A nanobody against a MoaD/ThiS family protein from a Chloroflexota bacterium

The surface covered by this nanobody took in a short helix, the neighboring strands and the loops around them, on a MoaD/ThiS family protein from a Chloroflexota bacterium. It offered aromatic rings, basic side chains and backbone groups available for hydrogen bonding.

Target sequence: MQLYLGGHLNWYEPCKRGWITVPLAETTPLAAVLARLGVPASEVAIVTINRRVVALQDARVSDGDTVELYPPIGGG

Starting nanobody: QVQLQESGGGTVQPGGSLKLSCSAAPEFLRSMDDVGWFRQAPGQEREFVAGINLSSGYTYYADSVKGRFTISRDNAMNAVYLQMNSVKAEDTAVYYCAALKEYYDDDYPSNENYWGQGTQVTVSS

This is the structural model for those sequences.
């Protein structure tokens, strides 16, 4: 899958790039992918899979998906 | 070109405290989304330490430093600080300031990271 680590989320990933490629052998819970990457799930506020917003707890991802993650950025 | 300048590094005893500063021109910081600190020990990858979102003031930390380190900024937006308390030998590293700018173009987001030159922190008894 193609994964965008929005805002400071890319700072947790070793390459420190916004867009990364994450190979998946099978449909996988997004939370498991985040754990492998070292991205704290508690800092992910918005998840999109193929431009559709989903709840992180319900998010399952496959090879070929385009996924975007955004942190809880707001007024205070 | 160096747009971020770290200072305040030095030697500190275990359990001690040290404050790092990251300075930049105000117009540079006003254009950034986040500023933060990374560190690199010899032979290791550069790792995240702490960050702050400049618009909201939201702060966030690596687990290894939570409760010991505090990131803050000055009111003039000229500097960001890392207060290091209860330091341990494993905190010994070169500390780098980083800044993040996000771009939202038509189809795809992108970002840029900017890095300072680093300041050495040594924790020794």
């Amino acid at each position: 899958m193609q994964l965008y680590l929005g805002g400071h989320l890319n700072w947790y990933e070793p390459c420190k790039r916004g867009w990364i490629t994450v190979p998946l052998a099978e449909t996988t819970p997004l939370a498991a992918v985040l754990a492998r990457l070292g991205v704290p799930a508690s800092e992910v506020a918005i998840v999109t899979i193929n431009r559709r917003v989903v709840a992180l707890q319900d998010a399952r991802v496959s090879d070929g998906d385009t996924v975007e993650l955004y942190p809880p950025i707001g007024g205070g | 070109q160096v747009q971020l300048q770290e200072s305040g590094g030095g030697t500190v005893q275990p359990g001690g405290s040290l404050k790092l500063s990251c300075s930049a021109a105000p117009e540079f910081l006003r254009s950034m989304d986040d500023v933060g600190w990374f560190r690199q020990a010899p032979g290791q990858e550069r790792e995240f330490v702490a960050g702050i979102n400049l618009s909201s003031g939201y702060t966030y930390y690596a687990d290894s430093v939570k409760g010991r380190f505090t990131i803050s900024r000055d009111n003039a937006m000229n500097a960001v600080y890392l207060q290091m308390n209860s330091v341990k030998a494993e905190d010994t590293a070169v500390y780098y300031c980083a800044a993040l700018k996000e771009y939202y173009d038509d189809d795809y987001p992108s970002n840029e990271n900017y890095w300072g030159q680093g300041t050495q922190v040594t924790v020794s008894s």

Residues are numbered sequentially along each chain, without an antibody numbering scheme. All structures and effects on binding were computed, and none was measured.

At the start, the target's helix residue W11 lay against binder residues from the framework and all three CDRs. CDR3 also reached the target's strand residues Y4 and W19. Each mutant was made from the best design so far, called the baseline, and compared with it.

1. P109F replaced a CDR3 proline that rested against the target's Y4 and W19 and hydrogen-bonded to W19 through its backbone. Taken on its own, the mutation appeared binding-neutral in the prediction, and it was not retained. The phenylalanine kept the backbone bond and lay against Y4 and Y70, while the binder's Y108 gained contact with the target's R51 and E68, and its N111 bonded to Y4. These gains may have been offset by the lost packing on W19.

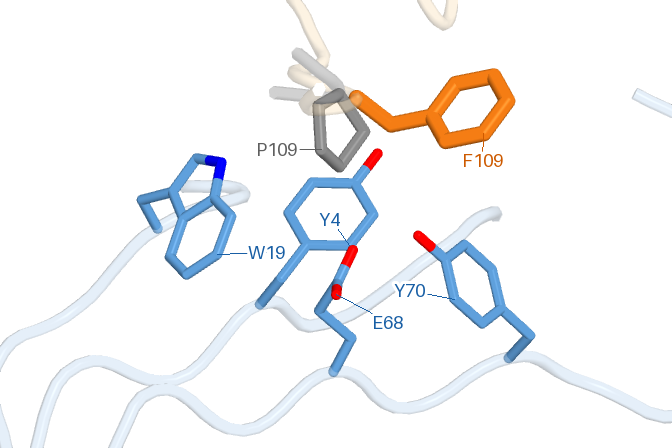
P109F near the target's Y4, W19, E68 and Y70, with the old side chain gray, the new one orange and target residues blue. The close-ups each come from a single predicted structure, whose polar contacts are dashed; the text counts only contacts that most of the models share.

2. Y108H altered a CDR3 tyrosine that only grazed the target's W19 and R51. All told, the mutant was predicted to bind no differently, and the baseline stood. Histidine leaned on W19 and hydrogen-bonded to it, and the binder's P109 met the target's E68. A polar contact at the rim may have been worth little more than the bonds to water it replaced.

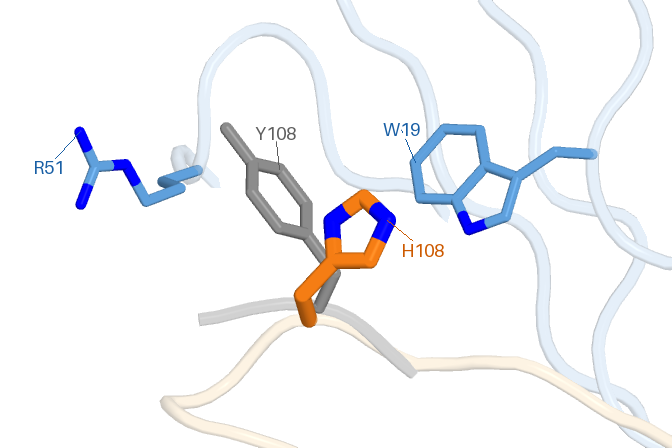
Y108H with the target's W19 and R51.

3. A98G removed a methyl group at the base of CDR3 that lightly touched the target's W11. Predicted binding was on par with that of the baseline, which was kept. Glycine remained just within reach of W11. The binder's N111 gained bonds to the target's Y4 and L5, while its F38 and R46 let go of the target's K16 and its Y60 left W11. The gains and losses perhaps canceled.

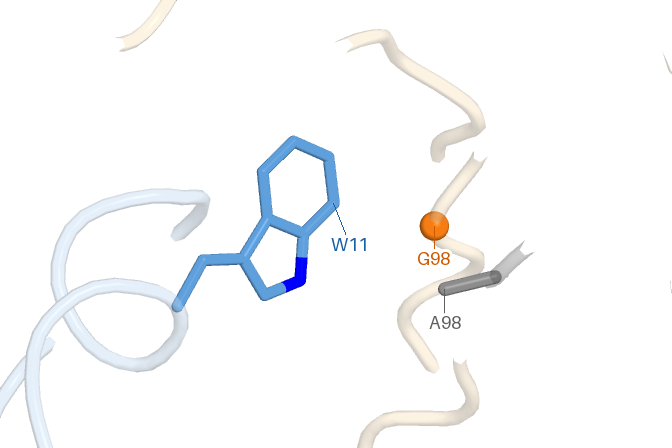
A98G beside the target's W11.

4. G36L put a branched side chain on a CDR1 glycine that had marginal contact with the target's W11. Predicted affinity fell, and the mutation was dropped. The mutant could not be placed reliably on the target, so its contacts were unknown. Leucine probably occupied room needed by the tryptophan ring.

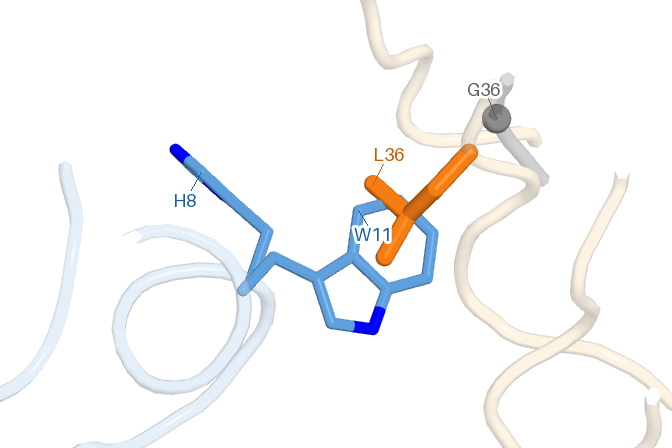
G36L laid onto the earlier design's pose, with the target's H8 and W11.

5. E102Q changed a CDR3 glutamate that lay against the target's G6 and hydrogen-bonded to Y4 and the backbone of G7. In terms of predicted binding, this was a step backward, and the glutamate stayed. No dependable binding geometry emerged. Glutamine has nearly the same shape but is uncharged and a weaker hydrogen-bond acceptor, which suggested that the site depended on the carboxylate itself.

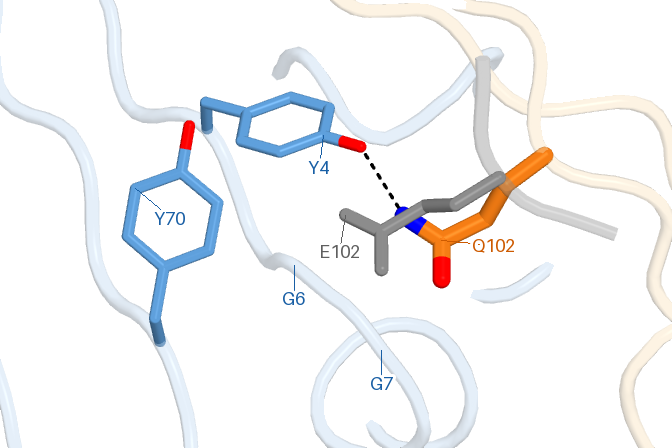
E102Q with the target's Y4, G6, G7 and Y70.

6. N111Y exchanged a CDR3 asparagine that brushed the target's Y4, L5, N10, R17 and G18. On its own, the mutation was predicted to disfavor binding, and it was discarded. The modelled complex was too uncertain to yield contacts. With so many neighbors close by, the site probably suited a compact polar group better than an aromatic ring.

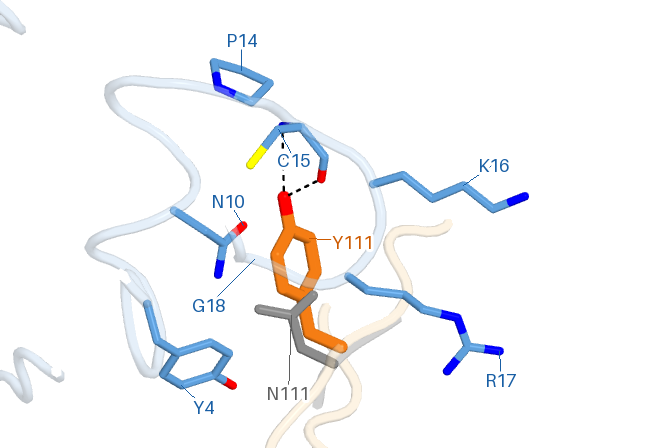
N111Y among the target's Y4, N10, P14, C15, K16, R17 and G18.

7. Y58H substituted a CDR2 tyrosine in faint contact with the target's E43. The mutant was expected to bind about as strongly as the baseline and did not replace it. Histidine found no consistent partner, and the backbone bond from the binder's R46 to the target's K16 disappeared. Neither interaction seemed to contribute much.

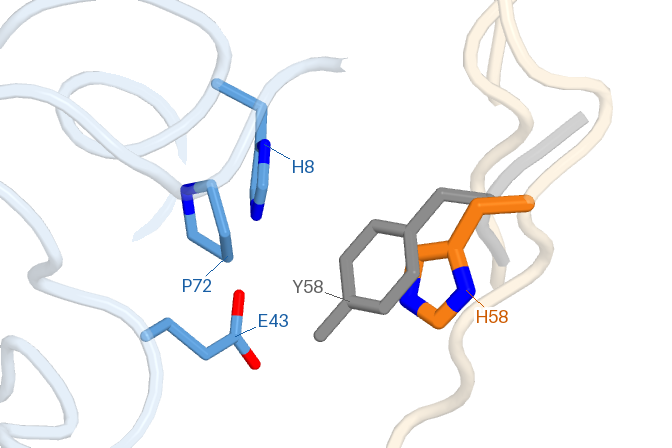
Y58H with the target's H8, E43 and P72.

8. E102A truncated the CDR3 glutamate that engaged the target's Y4, G6 and G7. Computed binding was worse than that of the baseline, and the mutation was set aside. The mutant's position on the target was uncertain. A methyl group cannot accept hydrogen bonds, so the result was consistent with a need for the carboxylate.

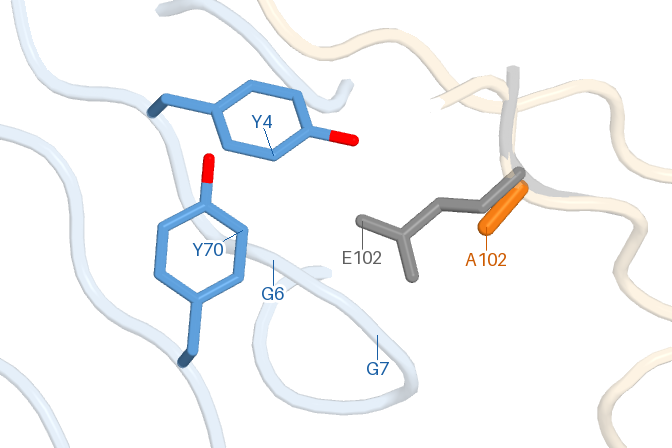
E102A laid onto the earlier design's pose, with the target's Y4, G6, G7 and Y70.

9. S110Y enlarged a CDR3 serine whose backbone hydrogen-bonded to the target's Y4. Predicted affinity rose, and the mutant became the baseline. Tyrosine preserved that bond and settled against the target's R17. The binder's N111 now bonded to the backbones of L5 and R17, and its E112 formed a salt bridge with R17, while F38, R46 and N113 lost their contacts with the target's K16. Aromatic rings pair well with arginine, and this one may have held R17 where the adjoining CDR3 residues could engage it.

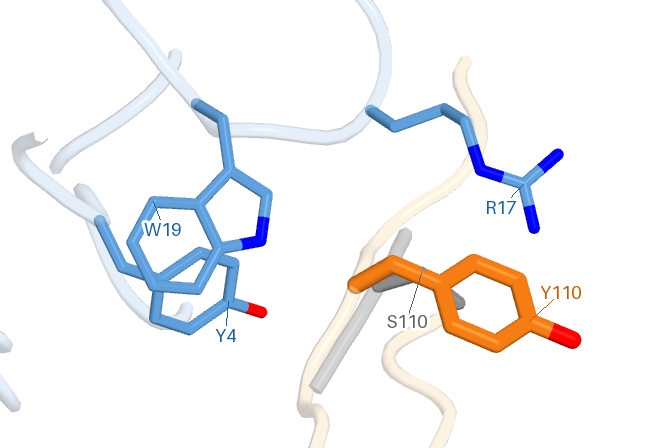
S110Y with the target's Y4, R17 and W19.

10. E102S shortened the CDR3 glutamate, which in the new baseline lay against the target's Y4 and G6 and bonded to the backbone of G7. For predicted binding this was a large step backward, and it was not adopted. No trustworthy complex was obtained. Serine can hydrogen-bond but is short and neutral. Together with glutamine and alanine, it suggested that polarity could not stand in for the charged group.

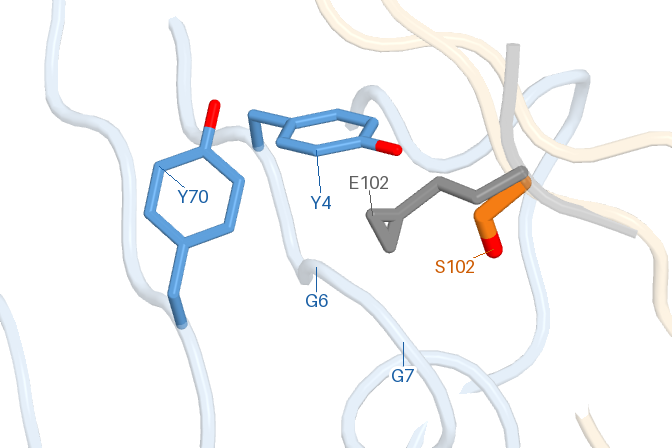
E102S laid onto the earlier design's pose, with the target's Y4, G6, G7 and Y70.

11. N111F replaced the CDR3 asparagine, which by then touched the target's N10 and bonded to the backbones of L5, G18 and R17. The mutation appeared to disfavor predicted binding strongly, and the baseline was unchanged. The mutant's placement was again unreliable. A phenyl ring cannot reproduce the amide's hydrogen bonds and, like tyrosine, was probably too bulky.

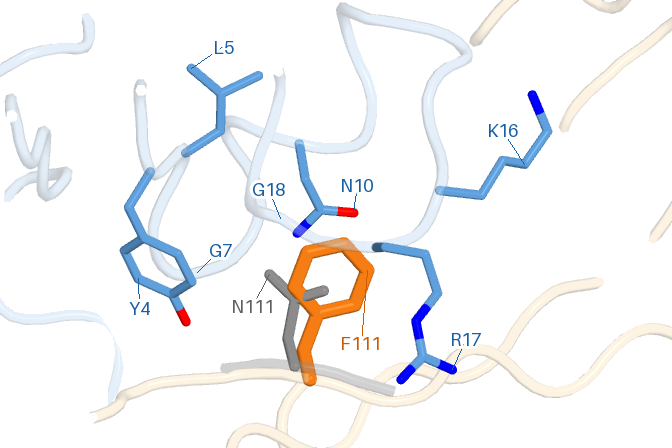
N111F among the target's Y4, L5, G7, N10, K16, R17 and G18.

12. S56N lengthened a CDR2 serine that rested on G74 in the target's C-terminal tail. All told, the mutant was predicted to bind much as before, and serine was kept. Asparagine only skimmed the target's I73 and G74. The glycine-rich tail was probably too mobile to offer a firm site.

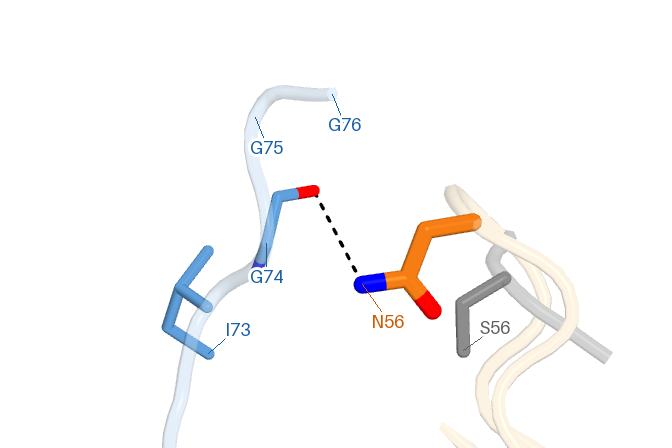
S56N with the target's I73, G74, G75 and G76.

13. S56H placed a ring at the same CDR2 position, where serine met the target's G74. Predicted binding was level with that of the baseline, which remained in place. Histidine lay against the target's I73 instead, apparently trading one minor contact for another.

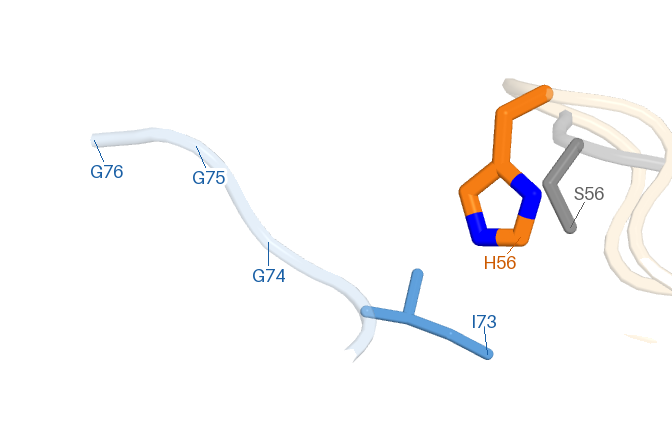
S56H with the target's I73, G74, G75 and G76.

14. N113T changed a CDR3 asparagine that hydrogen-bonded to the target's N10 and W11. With threonine in place, computed affinity rose, and the mutation was carried forward. The new residue both bonded to W11 and nestled against it. The binder's N111 took up a bond to N10, and its Y60 lost contact with W11. Threonine's hydroxyl and methyl groups plausibly suited a tryptophan, which has both a polar NH and a nonpolar face.

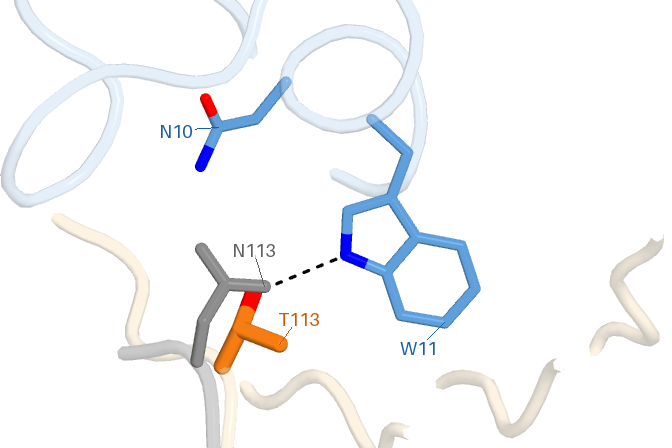
N113T with the target's N10 and W11.

15. P109F was tried again, now alongside S110Y+N113T, with the CDR3 proline still against the target's Y4 and W19 and backbone-bonded to W19. In terms of predicted binding, it was an improvement, and it joined the baseline. As before, phenylalanine lay against Y4 and Y70 and kept the backbone bond, and the binder's Y108 met the target's R51. This time the binder's Y110 also leaned on W19. It may have replaced the packing that proline gave up, which could explain why the same mutation had earlier been neutral.

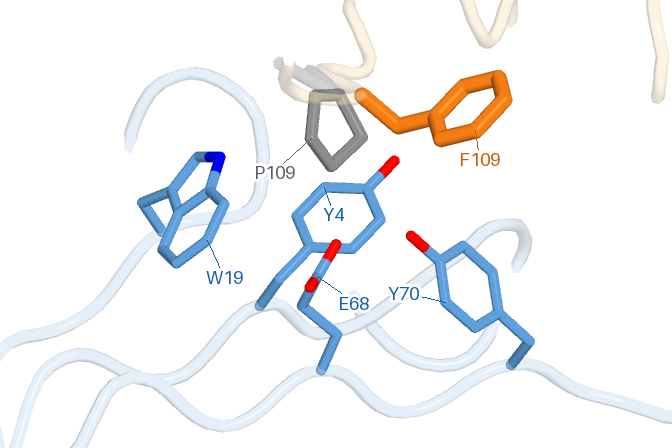
P109F with the target's Y4, W19, E68 and Y70.

16. N111G removed the side chain of the CDR3 asparagine, which bonded to the target's Y4 and N10 and to the backbones of L5, G18 and R17. Taken on its own, the mutation was predicted to weaken binding greatly, and it was rejected. Glycine retained only the backbone-to-backbone bond with R17, and the binder's Y110 lost its bond to Y4. Since both removing and enlarging the side chain were unfavorable, the amide's hydrogen bonds probably anchored this stretch of the loop.

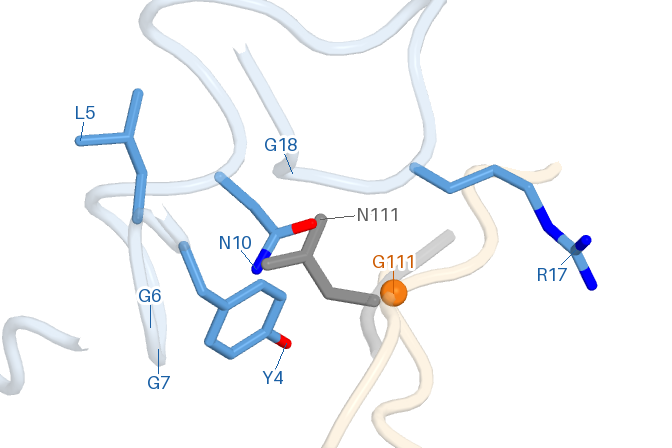
N111G among the target's Y4, L5, G6, G7, N10, R17 and G18.

17. Y108F took the hydroxyl off the CDR3 tyrosine, which now lay against the target's W19 and R51. The mutant was predicted to bind no differently, and tyrosine was kept. Phenylalanine made the same contacts, so the hydroxyl seemed dispensable.

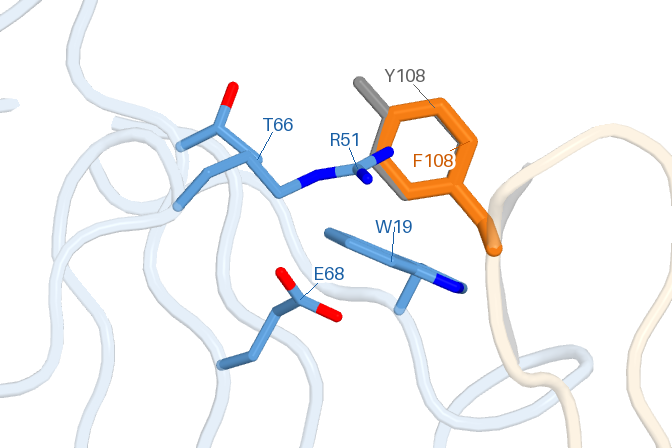
Y108F with the target's W19, R51, T66 and E68.

The best design carried P109F+S110Y+N113T. Its interface was modelled with confidence, and it was predicted to bind far better than the starting nanobody.

Final sequence: QVQLQESGGGTVQPGGSLKLSCSAAPEFLRSMDDVGWFRQAPGQEREFVAGINLSSGYTYYADSVKGRFTISRDNAMNAVYLQMNSVKAEDTAVYYCAALKEYYDDDYFYNETYWGQGTQVTVSS

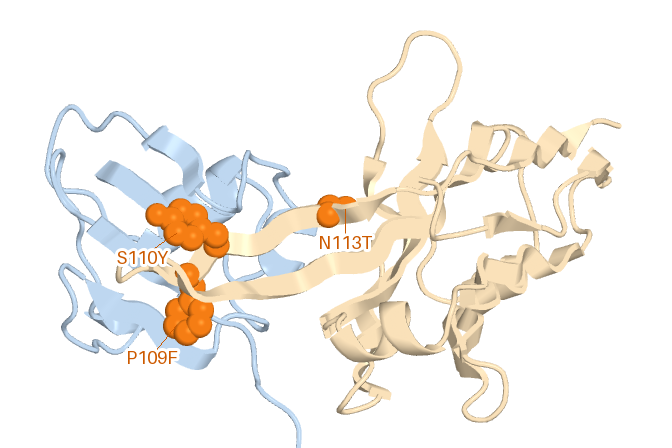
The final complex, with the target pale blue, the binder pale orange and the side chains that differ from the start as orange spheres.

The predictions favored a binder whose CDR3 combined precise polar anchors with aromatic packing. The anchors were a glutamate at 102, facing the target's Y4 and the G7 backbone, and an asparagine at 111, bonded to the target's Y4, L5, N10, R17 and G18. Tyrosine was favored at 110, against the target's R17 and W19 and next to the salt bridge from the binder's E112. Phenylalanine at 109, against the target's Y4 and Y70, helped once S110Y+N113T were present. The target's W11, surrounded by the binder's D34, F38, F48, A98 and L100, was best served by threonine at 113 and by glycine's free space at 36.

Binder positions 56, 58, 98 and 108 tolerated the substitutions tried, without predicted gain. The changes to avoid were a bulky residue at 36, loss of the carboxylate at 102, and either an aromatic ring or glycine at 111.